# A nanobody against a DUF427 domain

How can a binder grip a surface where greasy side chains lie among charged ones? Covering hydrophobic groups is generally favorable, but a charge stripped of water needs a partner in return. This site, on a DUF427 domain-containing protein from Hyphomicrobiales, poses both problems at once. Every structure and every effect on binding described here is computed, not measured.

Target sequence: MVTATYSVSGPAPGFVSHPEHEVDIKLFRGTVTVTADGVQIASSKFAVLVRETNHSPVYYLPLEDVNAKVLRDSSHISRCPFKGKARYWNVKIGNHEIDNALWGYEMPYDEVLELAGLVAFYESKVEITATPST

Starting nanobody: QVQLQESGGGLVQAGGSLRLSCAASGTSISIYPVGWYRQAPGKERELVAGITTSGVTVYADSVKSRFTISRDNAKNTVYLQMNSLKPEDTAVYYCAAYPPGDTDTDYWGQGTQVTVSS

Modelled complex:
């Protein structure tokens, strides 16, 4: 019954030309932690696992579960025809800065509004550990 | 001393609605992420909805579009609005609050029974 009442981005245009494309978002039952340079930078019990056509599964977690002290703004952006405009952050630990380590969709399209306020990390740039709840 | 108290459970017919409340005392609920969990007889406790301090929400697939979690910091309370209830929603519902920086020390309520008749 209750859904988001609006989205400023509107419906995703990609589904017009690719109606077979799927974006599946499911709550992960457990804790997801993110470590960079041996330092834990995020831990969340509210992570979701996103499975998308022709993509490996990706964990998303609330931005507020990321240690804000290591986040740096990035000017990089990208656009996904199914999810919307992604913004990016760098992660800085000491003197080491990891470029574009994470991204998020601040105004996702209607079909993936659940991603609003969530972020995902590149597993090639950080260590991501998913521990199922016991 | 922090305490969470659930209320609003009861017996309801399928298709009906209930609103659960999780009232906090001894702390401000505004500083914690909060989860609603449920446990049916013979099943493991499962997270059904969560809300962060900034208002980001997550839902289990089985309750999406039917349940809504919300918080009212002025009333020090987190709610679970449960619509289009099904017999499969029958369970004891618990709220939990997660202190920052301590993954081993969560606050839990005593639980409130929800029974959905067919």
């Amino acid at each position: 019954m209750v859904t988001a009442t609006y989205s400023v981005s509107g419906p995703a245009p990609g589904f017009v030309s690719h109606p077979e494309h799927e974006v599946d978002i499911k709550l992960f039952r457990g804790t997801v932690t993110v470590t960079a340079d041996g330092v834990q930078i995020a831990s969340s019990k509210f992570a979701v696992l996103v499975r998308e056509t022709n993509h490996s599964p990706v964990y998303y977690l609330p931005l507020e579960d990321v240690n804000a002290k290591v986040l740096r703004d990035s000017s990089h952006i990208s656009r996904c025809p199914f999810k919307g405009k992604a913004r990016y952050w760098n992660v800085k630990i000491g003197n080491h800065e990891i470029d574009n380590a994470l991204w998020g969709y601040e105004m996702p399209y209607d079909e993936v509004l659940e991603l609003a306020g969530l972020v995902a990390f590149y597993e090639s740039k950080v260590e991501i550990t998913a521990t199922p709840s016991t | 001393q922090v305490q969470l108290q659930e209320s609003g459970g009861g017996l309801v017919q399928a298709g009906g609605s209930l609103r659960l409340s999780c009232a906090a005392s001894g702390t401000s609920i505004s500083i914690y992420p909060v989860g609603w969990y449920r446990q049916a007889p013979g099943k493991e406790r499962e997270l059904v909805a969560g809300i962060t301090t900034s208002g980001v929400t997550v839902y289990a697939d089985s309750v999406k579009s039917r349940f809504t979690i919300s918080r009212d910091n002025a009333k020090n309370t987190v709610y679970l609005q449960m619509n289009s209830l099904k017999p499969e929603d029958t369970a004891v519902y618990y709220c939990a609050a997660y202190p920052p920086g301590d993954t081993d020390t969560d606050y839990w309520g005593q639980g409130t029974q929800v029974t959905v008749s067919s």

Numbering runs sequentially along each chain, not by an antibody scheme. In the starting model, the nanobody's Pro33, Leu47, Val58 and Tyr98 rest on the target's Phe46, while its CDR2 loop hydrogen-bonds to the target's Glu64. All replacements are in the nanobody, and each mutant is compared with its parent, the best design up to that point.

## The rim of the interface

What does D106A do, given that Asp106 in CDR3 only grazes the target's Lys45? It is predicted to boost binding, and this mutant becomes the parent. Ala106 makes no lasting contact with the target, so no new interaction explains the gain. Perhaps the short aspartate sits too poorly to profit from the lysine.

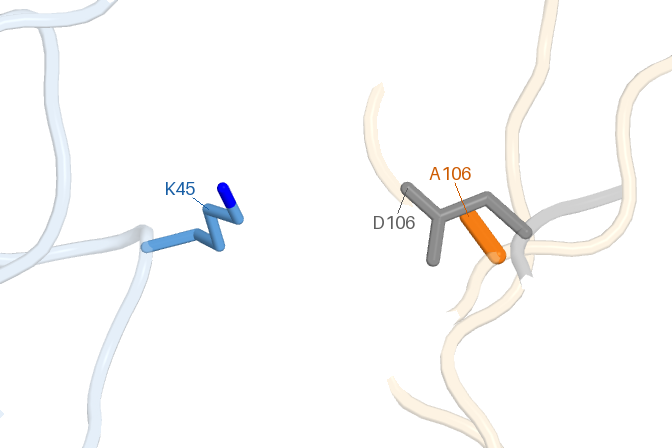
D106A beside the target's Lys45, with the old side chain in gray, the new one in orange and target residues in blue. Dashes in these pictures mark polar contacts in a single prediction; the description keeps to bonds found in a majority of the models.

Tyr59 in CDR2 just brushes the target's Leu27, so how does Y59K fare? Predicted binding is essentially unchanged, and the parent stays. Lys59 is equally marginal. Elsewhere, the nanobody's Glu46 and Leu47 reach the target's Arg29, and Val58 meets the target's Val48, without evident benefit.

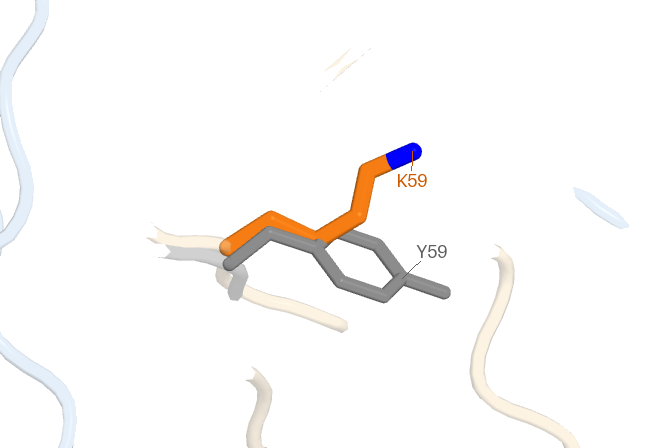
Y59K, with no target residue near enough to be drawn.

What follows from G55L, at a CDR2 glycine with no stable target contact? The replacement is predicted to boost binding and is carried forward. Leu55 has no stable contact either, so the interface offers no direct explanation. Leucine allows fewer backbone conformations than glycine and may steady the loop.

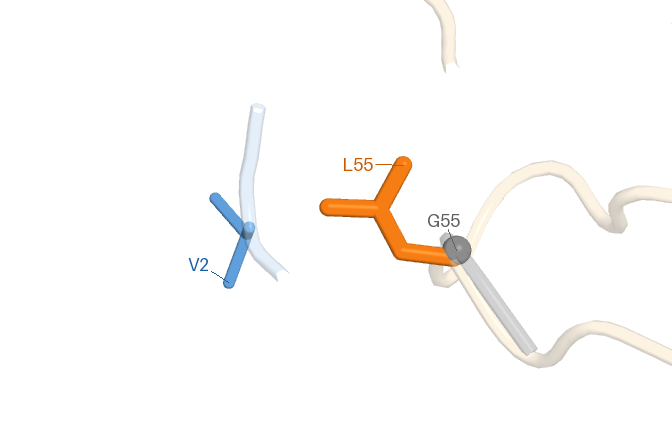
G55L, shown with the target's Val2.

## CDR2 and the surface around Glu64

Gly50 lies at the start of CDR2, in faint contact with the target's Phe46. What happens with G50P? It is predicted to diminish binding sharply and is dropped. Pro50 does press against the target's Leu27 and Phe46, but Val58 leaves Phe46 for Val48. Proline lacks an amide hydrogen and restricts the backbone, so it probably distorts this segment at a cost that the added packing cannot repay.

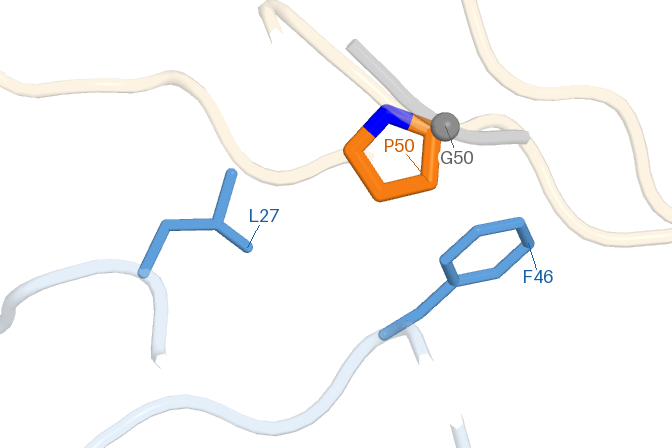
G50P with the target's Leu27 and Phe46.

Ser54 hydrogen-bonds to the target's Glu64 through both backbone and side chain. How does S54A compare? This mutant is predicted to diminish binding, so the parent is kept. Ala54 preserves only the backbone bond. The likely cost is losing the hydroxyl while offering nothing else that suits a nearby carboxylate.

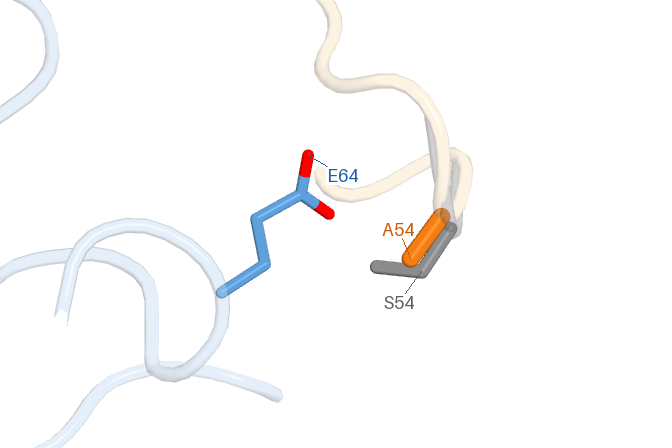
S54A next to the target's Glu64.

Its neighbor Thr53 also engages Glu64 through backbone and side chain. What is the effect of T53D? A large one: it is predicted to diminish binding, and it is discarded. The position's hydrogen bonds to Glu64 vanish, and Asp53 puts a negative charge close to that glutamate. Trading a donor for a repelling group plausibly accounts for the loss.

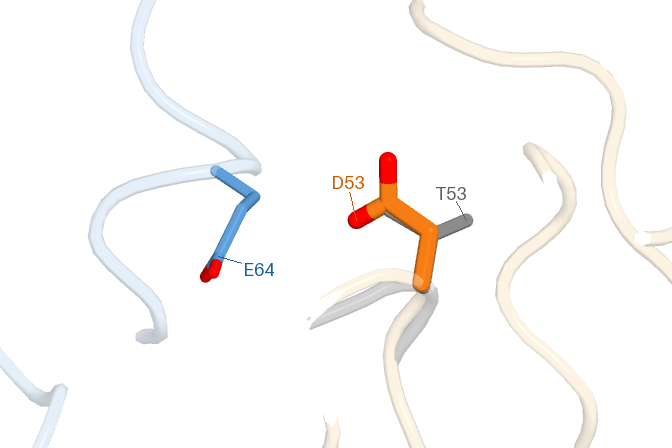
T53D next to the target's Glu64.

Thr52 lies against the target's Pro62 and Glu64 and hydrogen-bonds to the latter. Thr103 in CDR3 lies against the target's Ser43 and Lys45 and hydrogen-bonds to the serine. What does T52Y + T103Y bring? The pair is predicted to diminish binding greatly, and neither replacement is kept.

Tyr52 adds contact with Phe46 but forms no hydrogen bond to Glu64, and Ser54 loses its side-chain bond to Glu64 too. Tyr103 spreads onto the target's Ser44 and Asp65, exchanging the Ser43 hydrogen bond for a bond to Asp65. The bulky rings seem to disrupt close polar pairing, though the blame cannot be assigned to either alone.

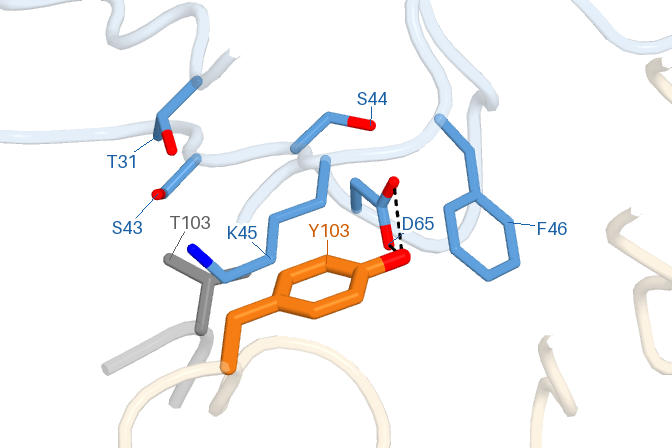
T103Y with the target's Thr31, Ser43, Ser44, Lys45, Phe46 and Asp65.

## CDR3 and the surface around Lys45

What comes of Y98F, where Tyr98 rests on the target's Lys45 and Phe46? Binding is predicted to hold about level, and the parent keeps its tyrosine. Phe98 covers the same residues. In this parent the hydroxyl makes no hydrogen bond to the target, so the ring appears to do the work.

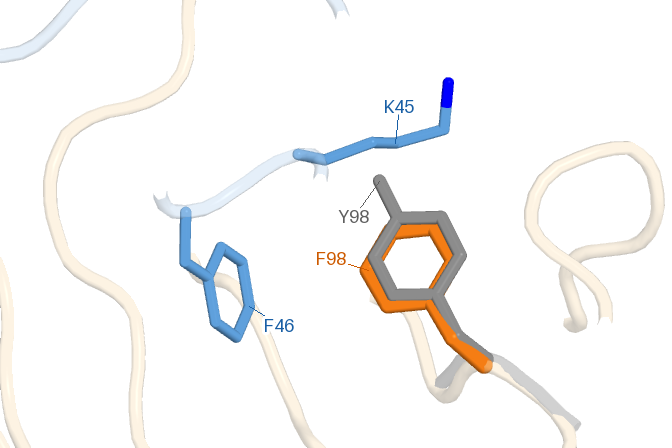
Y98F against the target's Lys45 and Phe46.

Ser54 still hydrogen-bonds to Glu64, and Ala106 has no steady partner. How does S54R + A106E perform? Together they are predicted to boost binding, and this mutant is the new parent.

Glu106 lies along the target's Lys45 and forms a salt bridge with it, presumably because glutamate reaches farther than the original aspartate. Tyr98 now hydrogen-bonds to the Lys45 backbone and to Asp65, against which it also packs. Arg54 keeps only the backbone bond to Glu64, as alanine did. Its positive charge may suit that acidic neighborhood, but no salt bridge appears. Since the replacements arrive together, neither can claim the gain.

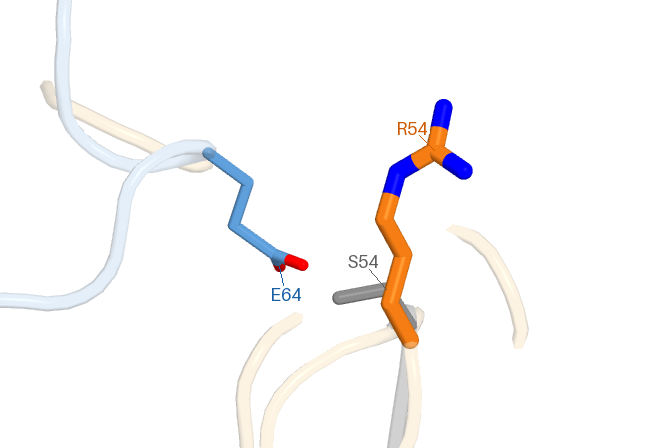
S54R beside the target's Glu64.

Asp102 has only a glancing contact with the target's Ser43. What does D102L change? It is predicted to diminish binding and is not retained. Leu102 settles against the target's Gln40, but Tyr98 loses its bond to the Lys45 backbone and its hold on Asp65. The aspartate may therefore matter mainly for the shape of CDR3.

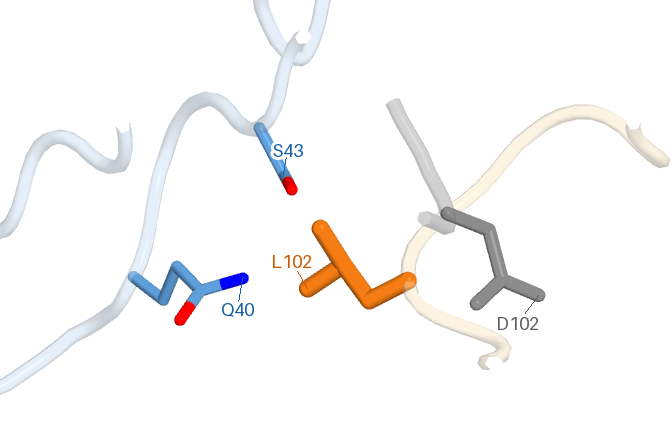
D102L with the target's Gln40 and Ser43.

In this parent, Tyr98 combines packing on Lys45, Phe46 and Asp65 with hydrogen bonding. What is the result of Y98M? The mutant is predicted to diminish binding, so tyrosine stays. Met98 scarcely reaches Lys45. Thr52 gains contact with Phe46, but Gly101 loses its backbone bond to Asp65, Thr103 leaves the target's Thr31, and Asp61 no longer packs against the target's Lys26. Given that phenylalanine was tolerated earlier, the missing ring is a likely cause, and the lost hydroxyl may add to it.

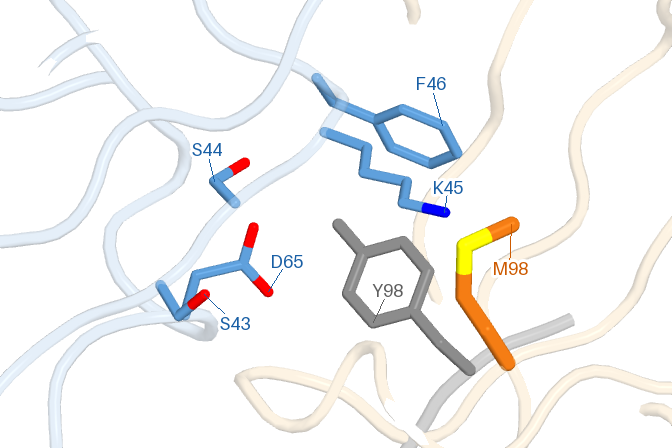
Y98M with the target's Ser43, Ser44, Lys45, Phe46 and Asp65.

## Packing and loop shape in CDR2 and CDR3

Val56 in CDR2 sits on the target's Gly117 and Leu118. Where does V56M lead? It is predicted to diminish binding severely and is set aside. The model gives no reliable placement of the nanobody, so new contacts cannot be read. A reasonable guess is that compact valine fits close to the target's backbone, where the longer methionine lacks room.

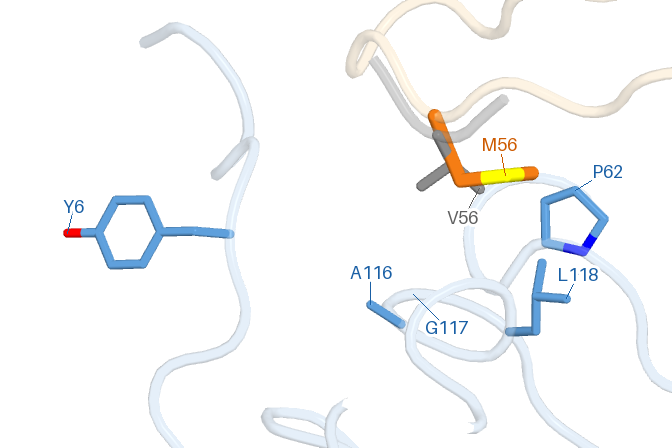
V56M with the target's Tyr6, Pro62, Ala116, Gly117 and Leu118.

What about D102E, which keeps the charge of the aspartate that skims Ser43? The replacement is predicted to diminish binding, and Asp102 remains. Glu102 finds no steady partner, Tyr98 loses its hydrogen bonds to Lys45 and Asp65, and Asp61 loses its packing on Lys26. Leucine disturbed the same tyrosine bonds, which suggests that the loop depends on aspartate's particular geometry and that charge alone is insufficient.

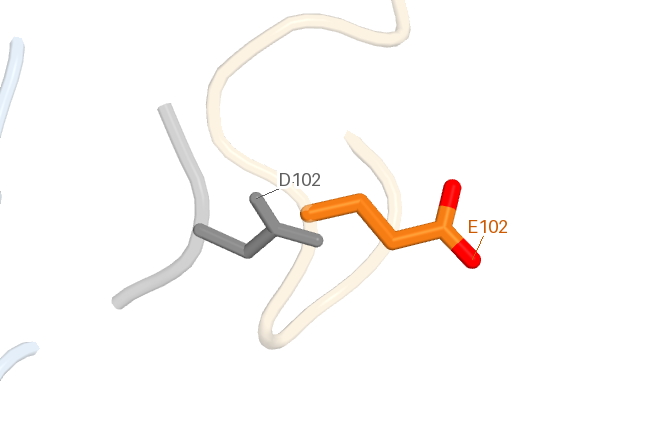
D102E, with no target residue within drawing range.

Thr52 touches Pro62 and hydrogen-bonds to Glu64, while Val58 covers the target's Leu27 and Phe46. How does T52I + V58P turn out? Binding is predicted to diminish steeply, leaving the parent in place. No trustworthy docked arrangement emerges. Isoleucine cannot supply threonine's hydrogen bond, and proline may break the strand geometry at position 58. Either or both could be responsible.

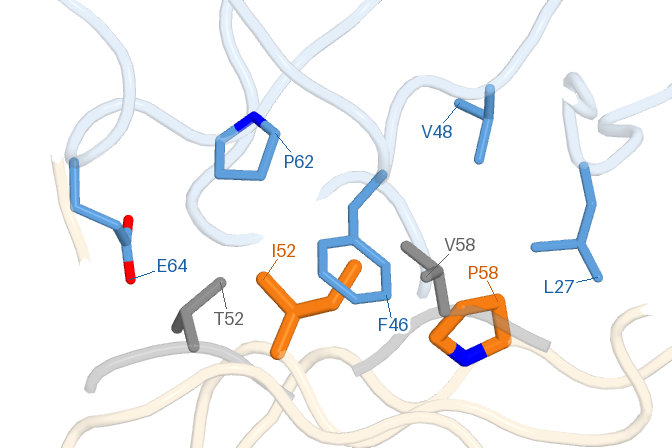
T52I + V58P with the target's Leu27, Phe46, Val48, Pro62 and Glu64.

Pro100 in CDR3 lightly touches the target's Glu64 and Asp65. What does P100I do? It is predicted to diminish binding and is not adopted. Ile100 merely grazes Glu64. The nanobody's Glu46 gains contact with Arg29, but Tyr98 loses its bond to the Lys45 backbone and its contacts with Asp65. Proline's rigidity probably helps hold the tyrosine in position.

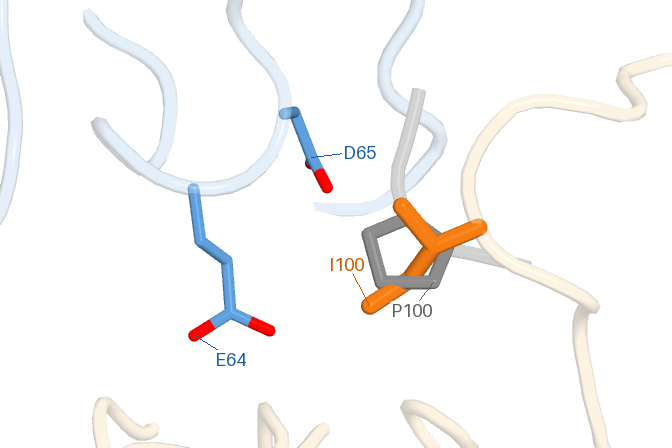
P100I near the target's Glu64 and Asp65.

## What this target wants

The best design overall is the S54R + A106E mutant, which differs from the start by S54R + G55L + D106E. Its interface is modelled with confidence, and its predicted binding is far stronger than that of the starting nanobody.

Final nanobody: QVQLQESGGGLVQAGGSLRLSCAASGTSISIYPVGWYRQAPGKERELVAGITTRLVTVYADSVKSRFTISRDNAKNTVYLQMNSLKPEDTAVYYCAAYPPGDTDTEYWGQGTQVTVSS

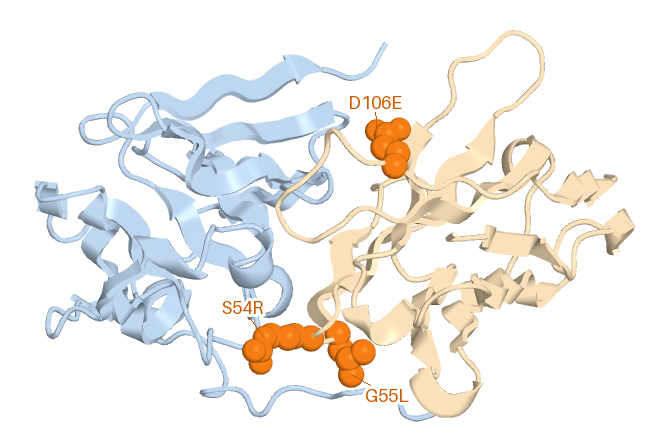
The whole final complex, with the target in pale blue, the nanobody in pale orange and side chains that differ from the start as orange spheres.

The predictions favor hydrophobic cover for the target's Leu27 and Phe46, supplied by the nanobody's Pro33, Leu47, Val58 and an aromatic ring at 98. Tyrosine there can also bond to Asp65 and the Lys45 backbone. Compact Val56 suits the target's Gly117 and Leu118.

For the target's Glu64, they favor small hydroxyl-bearing residues at 52 and 53, plus a backbone bond from 54. Arg54 is supported only in combination with Glu106, which pairs with Lys45. Thr103 bonds to Ser43, and the framework's Glu46, Asp61 and Lys64 form salt bridges with the target's Arg29, Lys26 and Glu114, although those framework positions were never varied.

The models also prefer Leu55, Pro100 and Asp102, probably for loop shape, since these residues make little or no target contact. They disfavor a negative charge at 53, proline at 50, a longer chain at 56, and the paired replacements that remove Thr52. On this surface, extra contact is not predicted to pay when it displaces existing packing or hydrogen bonds.